# Editing a nanobody against 7,8-dihydroneopterin aldolase

Our target is 7,8-dihydroneopterin aldolase from Bacteroidota: MVTIKLKQLRFFAHHGLYEEERKVSNEFIVDLEVAFESSIAVIKKMNETINYIKLYELVKADMLQTTDLIETLAMKISNNIHESYPRVKKVSILITKKYPPVINFSGNVAVSYVKEY

Our starting nanobody, numbered sequentially along its chain: QVQLQESGGGLVQPGGSLRLSCAASGDVFDIFRAGWYRQAPGHQRELVAVKISDDDADYTESVKGRFTISRDNARKMVYLQMNSLKPEDTAVYYCNAALRVRLGGDDRLRYYWGQGTQVTVSS

Backbone model:
Amino acid sequence: MVTIKLKQLRFFAHHGLYEEERKVSNEFIVDLEVAFESSIAVIKKMNETINYIKLYELVKADMLQTTDLIETLAMKISNNIHESYPRVKKVSILITKKYPPVINFSGNVAVSYVKEY
Amino acid sequence: QVQLQESGGGLVQPGGSLRLSCAASGDVFDIFRAGWYRQAPGHQRELVAVKISDDDADYTESVKGRFTISRDNARKMVYLQMNSLKPEDTAVYYCNAALRVRLGGDDRLRYYWGQGTQVTVSS
């Protein structure tokens, strides 16, 4: 099992249900792990692995599409990765919303989603 | 307005061939991901074939060696060549693509579905 990790991906977006979240750009941090089985002893060519730049583009596509719940966002990203690379066996994603601008809340909120395929 | 439209479905005998086409219309720069799905009555929609950028295509096991996905970026077309068709291939076939469009000064990937085309394989 080979796991590709994209760590601390930084995005500015408007995800959330609250009006203040939609008005101001908020910082999001995404940590992604994608696991697949290698059918060869040693990976030597790009078509034997998954290009991490293309994984980043898939994450970015969904992160730049305003979504009401970060749970939904995490599930969409996971499914879109597997649909793009059907040999993926597991996706683990953590989406952190940094200091959401909501009254009566101070801190970060995160959703962790793990899907086996 | 960006849209996907399938064509090329129909009735064919077992062992026959069909070529499905999917046209992306509107202000589209690139086809990042091209995919075909199918749904038979009483079944869930399943992936048939997918090709991302210049990567090798992936296929569901039941169609390997018989089906070939391809794309034409210049014409914004996605194709599915289906050979050696079997009654089990009978389904509505849907085109799905991640297309690059320009929004707000940036390139954006957006996901689109077609409306489906019926393929029937029958004696």

Every structure and every verdict on binding here comes from computation, with nothing measured.

## V50->T + D58->E

We begin in the binder's CDR2 loop with V50->T + D58->E. Both original residues rest against P86, in a loop of the target.

Think of this pair as neutral for predicted binding. T50 adds a hydrogen bond to the backbone of target E83, while E58 forms a salt bridge and a backbone hydrogen bond with target R87. Elsewhere, binder R110 loses its hydrogen bond to target Q65. The gains may only repay that loss and the cost of taking polar groups out of water. The starting design remains the current lead.

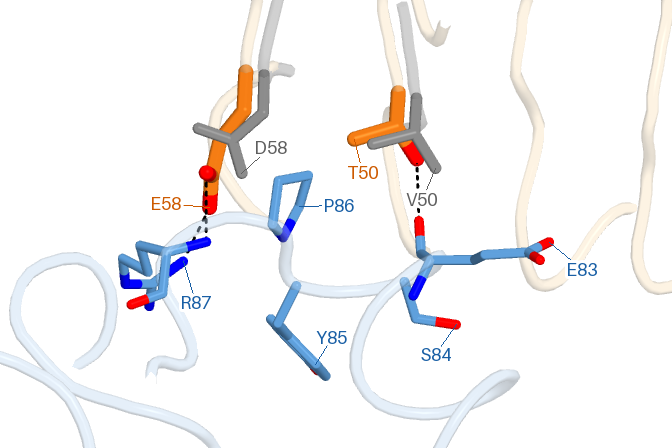
V50->T + D58->E beside target E83, P86 and R87, with old side chains gray, new ones orange and target residues blue. In every panel, a dashed line is a polar contact in that particular model; a bond that most other predictions lack is treated as absent in the text.

## Y111->L

Now to CDR3 and Y111->L. The tyrosine lies against N80, on a target helix, and hydrogen-bonds to it.

With leucine present, the binder's hold is predicted to loosen sharply. This design cannot be placed reliably on the target, so we have no new contacts to read. Leucine is shorter and has no polar tip, which suggests that reach or hydrogen bonding matters here. We keep the tyrosine.

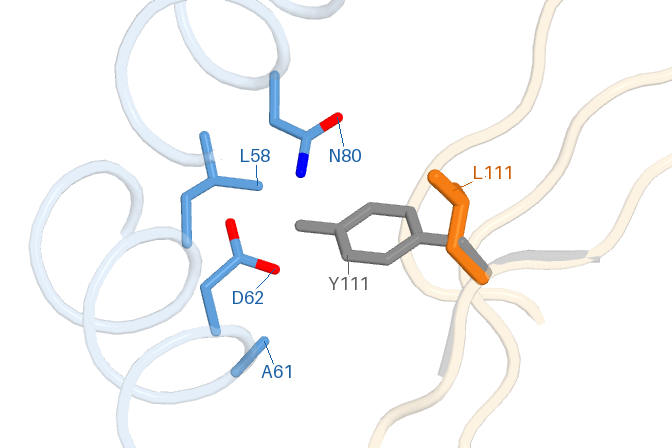
Y111->L laid onto the earlier design's pose, near target L58, A61, D62 and N80.

## D58->W

Back in CDR2, D58->W puts a large aromatic ring where aspartate touches target P86.

All told, this design is predicted to bind more strongly. W58 still meets P86, and binder I52 gains contact with target K54 and S84. Binder R33 loses its salt bridge to target E83, and binder L47 and S53 ease away from the target. Proline rings stack well on aromatic faces, so tryptophan probably makes better use of the same partner. This becomes the current lead.

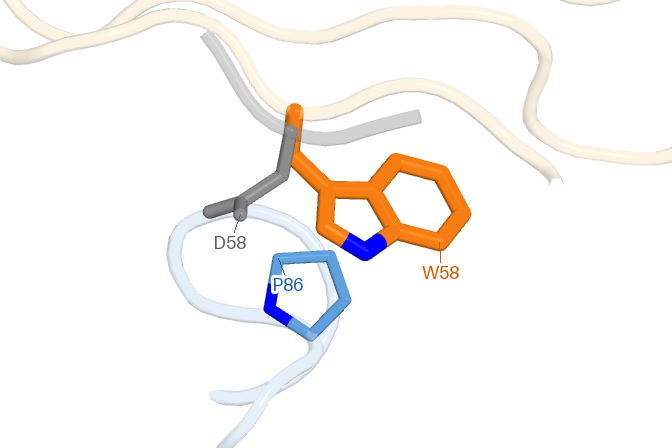
D58->W beside target P86.

## S53->E

Next comes S53->E, also in CDR2. The small serine only grazes K54, a lysine on a target helix.

Think of S53->E as a predicted upgrade to binding. Glutamate forms a salt bridge with K54, although binder R100 loses its own with target E57. The likely gain is a side chain long enough to engage the lysine, though this comparison cannot separate reach from charge. The current lead now carries E53 and W58.

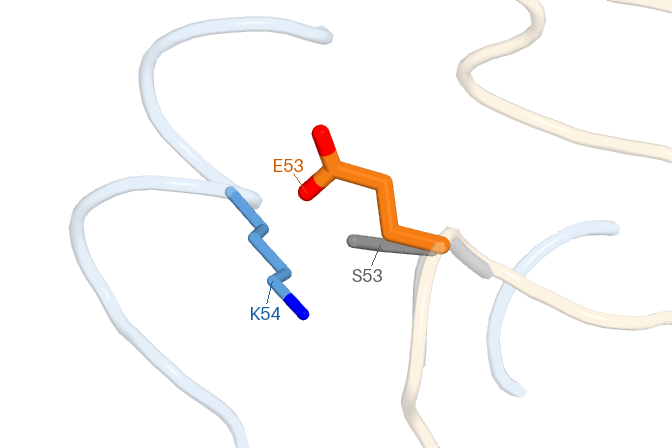
S53->E beside target K54.

## I52->V + Y111->R

I52->V + Y111->R changes two loops at once. In CDR2, I52 sits against target S84 and Y85; in CDR3, Y111 leans on target N80.

Provided both edits are present, the binder's hold is expected to tighten. V52 keeps the same partners, and R111 stays against N80 while adding a salt bridge to target D62. Hydrogen bonds also appear from binder R33 to N80 and from binder D55 to Y85. The new charge pair is a plausible explanation, but we cannot credit either edit alone. Both join the current lead.

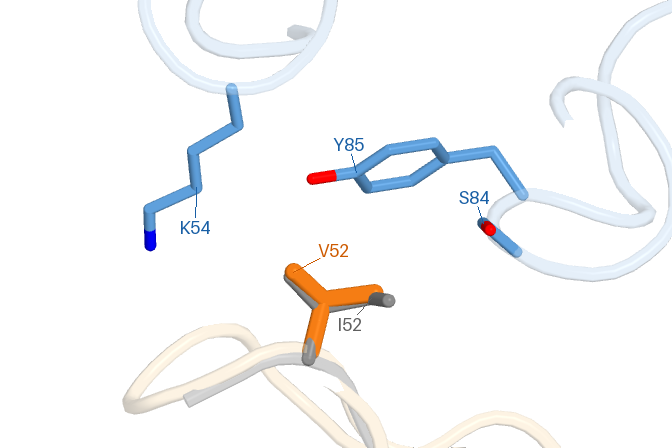
I52->V with target K54, S84 and Y85.

## F32->Y + D55->G

Consider F32->Y + D55->G. F32, in CDR1, nestles among target K54, E57 and L58. D55, in CDR2, makes a salt bridge with K54 and a hydrogen bond with target Y85.

All told, the computed binding is far weaker. Y32 keeps the ring's contacts and adds a hydrogen bond to the K54 backbone, but G55 has no lasting contact. Binder Y37 loses its hydrogen bond to target E83, and binder R108 leaves target L64. Like charges also draw together: binder E53 near target E57, and binder R100 near K54. Removing the aspartate may upset this charged patch, though the tyrosine could share the blame. Neither edit is kept.

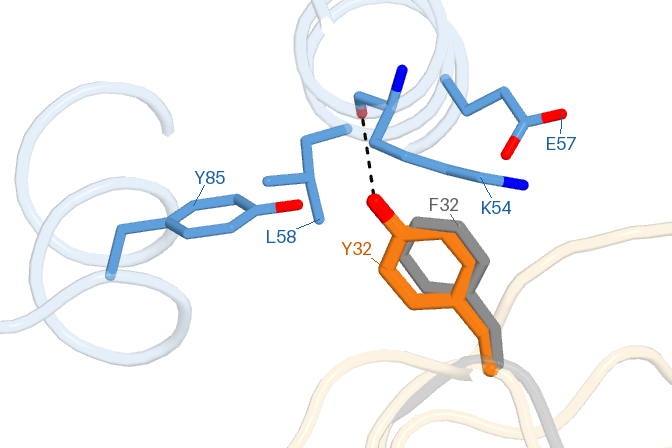
F32->Y with target K54, E57, L58 and Y85.

## E53->S + R108->L

E53->S + R108->L restores serine where glutamate pairs with target K54, and replaces a CDR3 arginine that rests on target L64.

Think of this pair as a downgrade in modelled binding. Each new residue only brushes its partner, and binder D55 no longer lies snugly against K54. We have already seen serine do worse than glutamate here, so the reversal probably contributes; the share of L108 is unknown. The current lead stands.

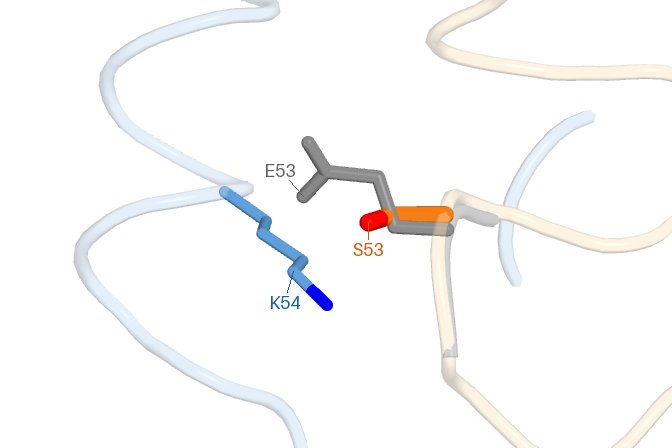
E53->S beside target K54.

## R33->E

R33->E reverses a charge in CDR1. The arginine hydrogen-bonds to the backbone and side chain of target N80, and to target S84, which it also lies against.

With glutamate there, we expect a much looser hold, and no dependable binding pose emerges. A glutamate side chain cannot donate those hydrogen bonds, and it would bring negative charge near target E83. Either could explain the result. We keep R33.

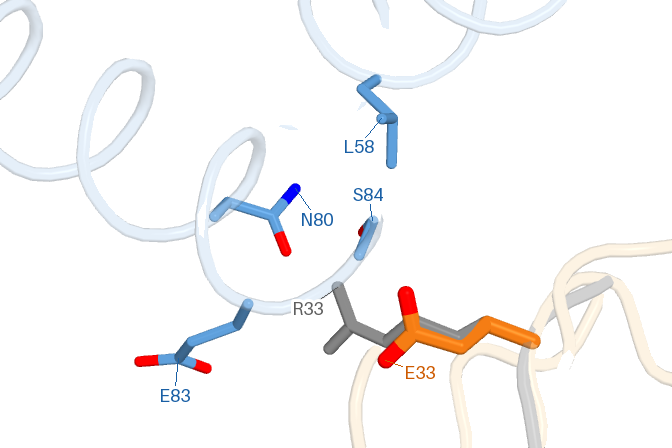
R33->E laid onto the earlier design's pose, near target L58, N80, E83 and S84.

## R33->N + D56->Y

R33->N + D56->Y puts a neutral amide in place of that same arginine at target N80 and S84. It also replaces a CDR2 aspartate that hydrogen-bonds to target N47.

All told, this design is predicted to bind far more weakly, and its position on the target is uncertain. Asparagine can donate hydrogen bonds but may be too short to stand in for arginine. That would fit the glutamate result, although D56->Y may do harm of its own. Both edits are dropped.

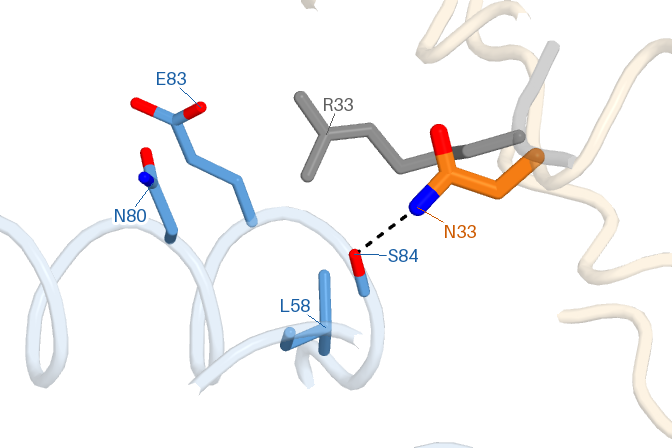
R33->N with target L58, N80, E83 and S84.

## V52->A + R110->T

V52->A + R110->T shortens two side chains. V52 in CDR2 touches target S84 and Y85, and R110 in CDR3 lies along target Q65.

Think of this pair as a large predicted downgrade. There is no trustworthy complex to inspect. Alanine may leave a gap and threonine may fall short of Q65, but we cannot tell their effects apart. The current lead is unchanged.

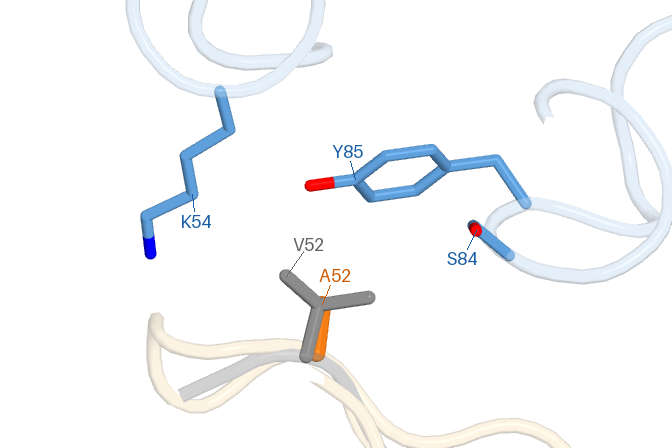
V52->A laid onto the earlier design's pose, near target K54, S84 and Y85.

## F32->L + D55->W

F32->L + D55->W removes the CDR1 ring that sits on target K54, E57 and L58. It also adds a ring in CDR2, where aspartate bonds to K54 and target Y85.

With both present, the modelled hold loosens greatly, and the binder finds no convincing placement. Leucine may cover the helix less well, while tryptophan brings bulk without a charge for K54. Both designs that change these positions together fare badly, but neither tells us which matters more. We keep F32 and D55.

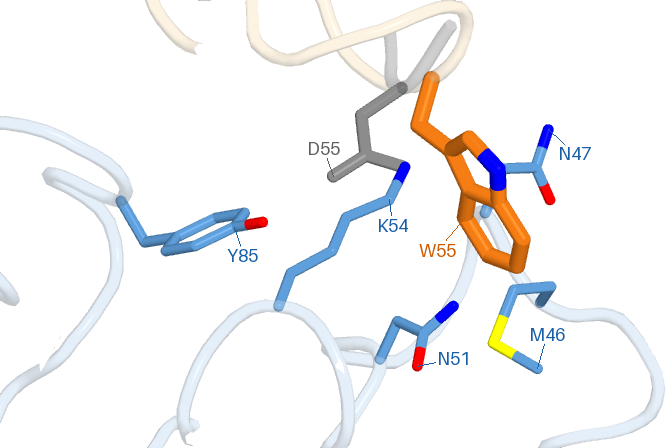
D55->W laid onto the earlier design's pose, near target N47, N51, K54 and Y85.

## L109->F

In CDR3, L109->F enlarges a leucine that touches A61 on a target helix.

All told, predicted binding is far weaker. Yet F109 touches more of the helix, reaching target E57 and L58 as well as A61, while binder R33 loses its hydrogen bond to the side chain of target N80. These contacts do not readily explain so large a drop. Perhaps the ring crowds the interface and shifts its neighbours. Leucine stays.

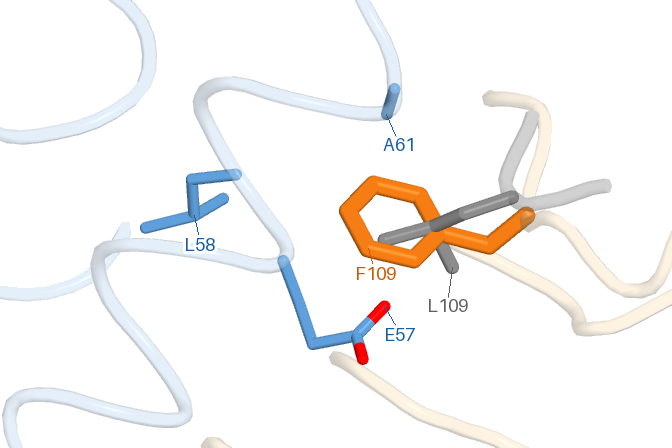
L109->F with target E57, L58 and A61.

## E53->L

E53->L removes the charge from the CDR2 residue that lies against target K54 and forms a salt bridge with it.

Think of E53->L as neutral in the predictions. Leucine still touches the lysine, and binder D54 takes up a salt bridge with it. So position 53 apparently can do without a charge if it reaches K54 and a neighbour supplies one. With no clear gain, the current lead keeps E53.

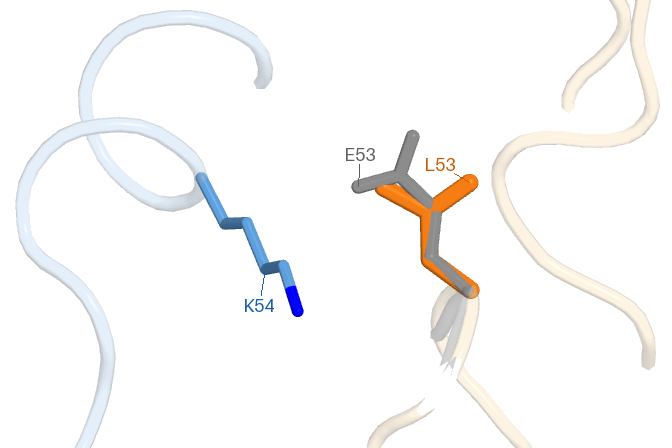
E53->L beside target K54.

## L109->I

L109->I keeps the size of the CDR3 side chain on target A61 but moves its branch point.

With isoleucine present, the hold is expected to stay about the same. I109 touches A61 just as leucine does. Set beside phenylalanine, this suggests a spot suited to a medium aliphatic side chain. We stay with L109.

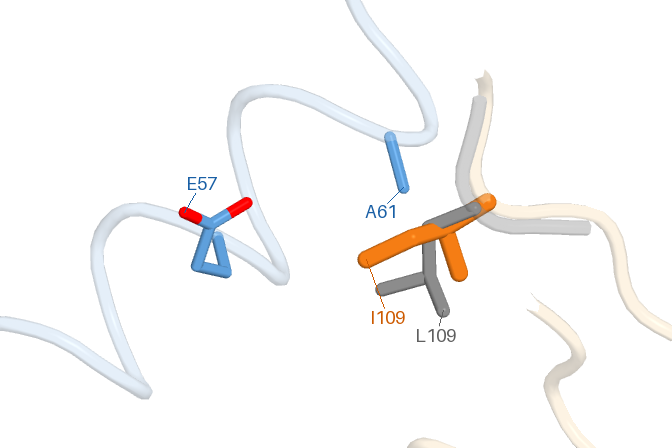
L109->I with target E57 and A61.

## D55->E

D55->E lengthens the CDR2 acid that makes a salt bridge with target K54 and a hydrogen bond with target Y85.

All told, computed binding is about the same. E55 keeps the hydrogen bond and settles against Y85 but gives up K54, and binder E53 sits less closely against that lysine. Meanwhile, binder R33 gains a salt bridge with target E83. These changes may roughly cancel, and the current lead retains D55.

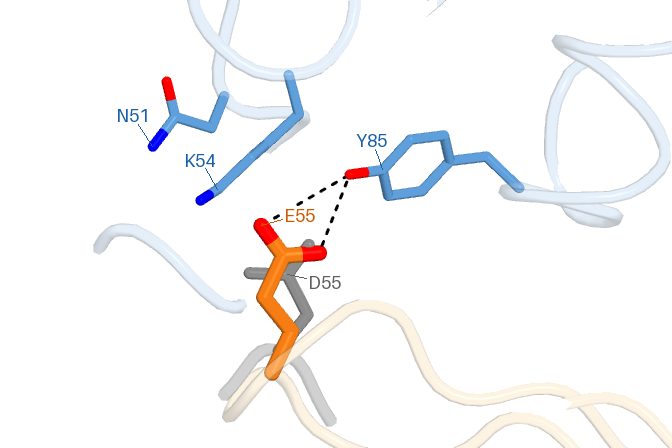
D55->E with target N51, K54 and Y85.

## V52->W

V52->W places the largest side chain where CDR2's valine meets target S84 and Y85.

Once tryptophan is there, the predicted hold loosens drastically, with no reliable pose. Valine and isoleucine both fit this site, so the ring is probably too big for it. The edit is dropped.

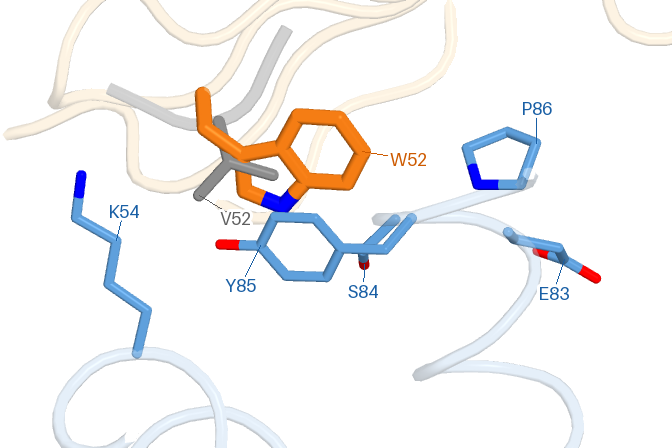
V52->W laid onto the earlier design's pose, near target K54, S84, Y85 and P86.

## I52->V + S53->E + D58->W + Y111->R

The best design overall carries these four edits. It is predicted to bind far better than the start, with a confidently modelled interface.

Its sequence: QVQLQESGGGLVQPGGSLRLSCAASGDVFDIFRAGWYRQAPGHQRELVAVKVEDDDAWYTESVKGRFTISRDNARKMVYLQMNSLKPEDTAVYYCNAALRVRLGGDDRLRRYWGQGTQVTVSS

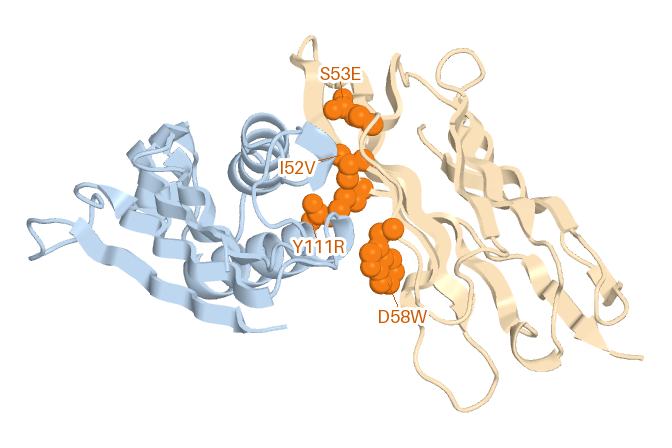
The whole final complex, with the target pale blue, the binder pale orange and side chains that differ from the start as orange spheres.

So what does this target want? The predictions favor an aromatic face at binder position 58 against target P86, and a compact branched side chain at 52 against target S84 and Y85. Around target N80, they favor long hydrogen-bond donors: arginine at 33, and tyrosine or arginine at 111, where arginine also reaches target D62.

Around target K54, they favor a side chain at 53 that reaches the lysine, either glutamate or leucine, with an acid close by. Either acid serves at 55, and either leucine or isoleucine at 109 against target A61. Binder F32, D56, R108 and R110 are sensible to keep, though they are only ever changed in pairs of edits.

The predictions argue against large rings at 52 and 109, leucine at 111, and giving up R33. They also caution us against judging an edit by its added contacts, since a side chain can touch more of this target while modelled binding stays level or falls.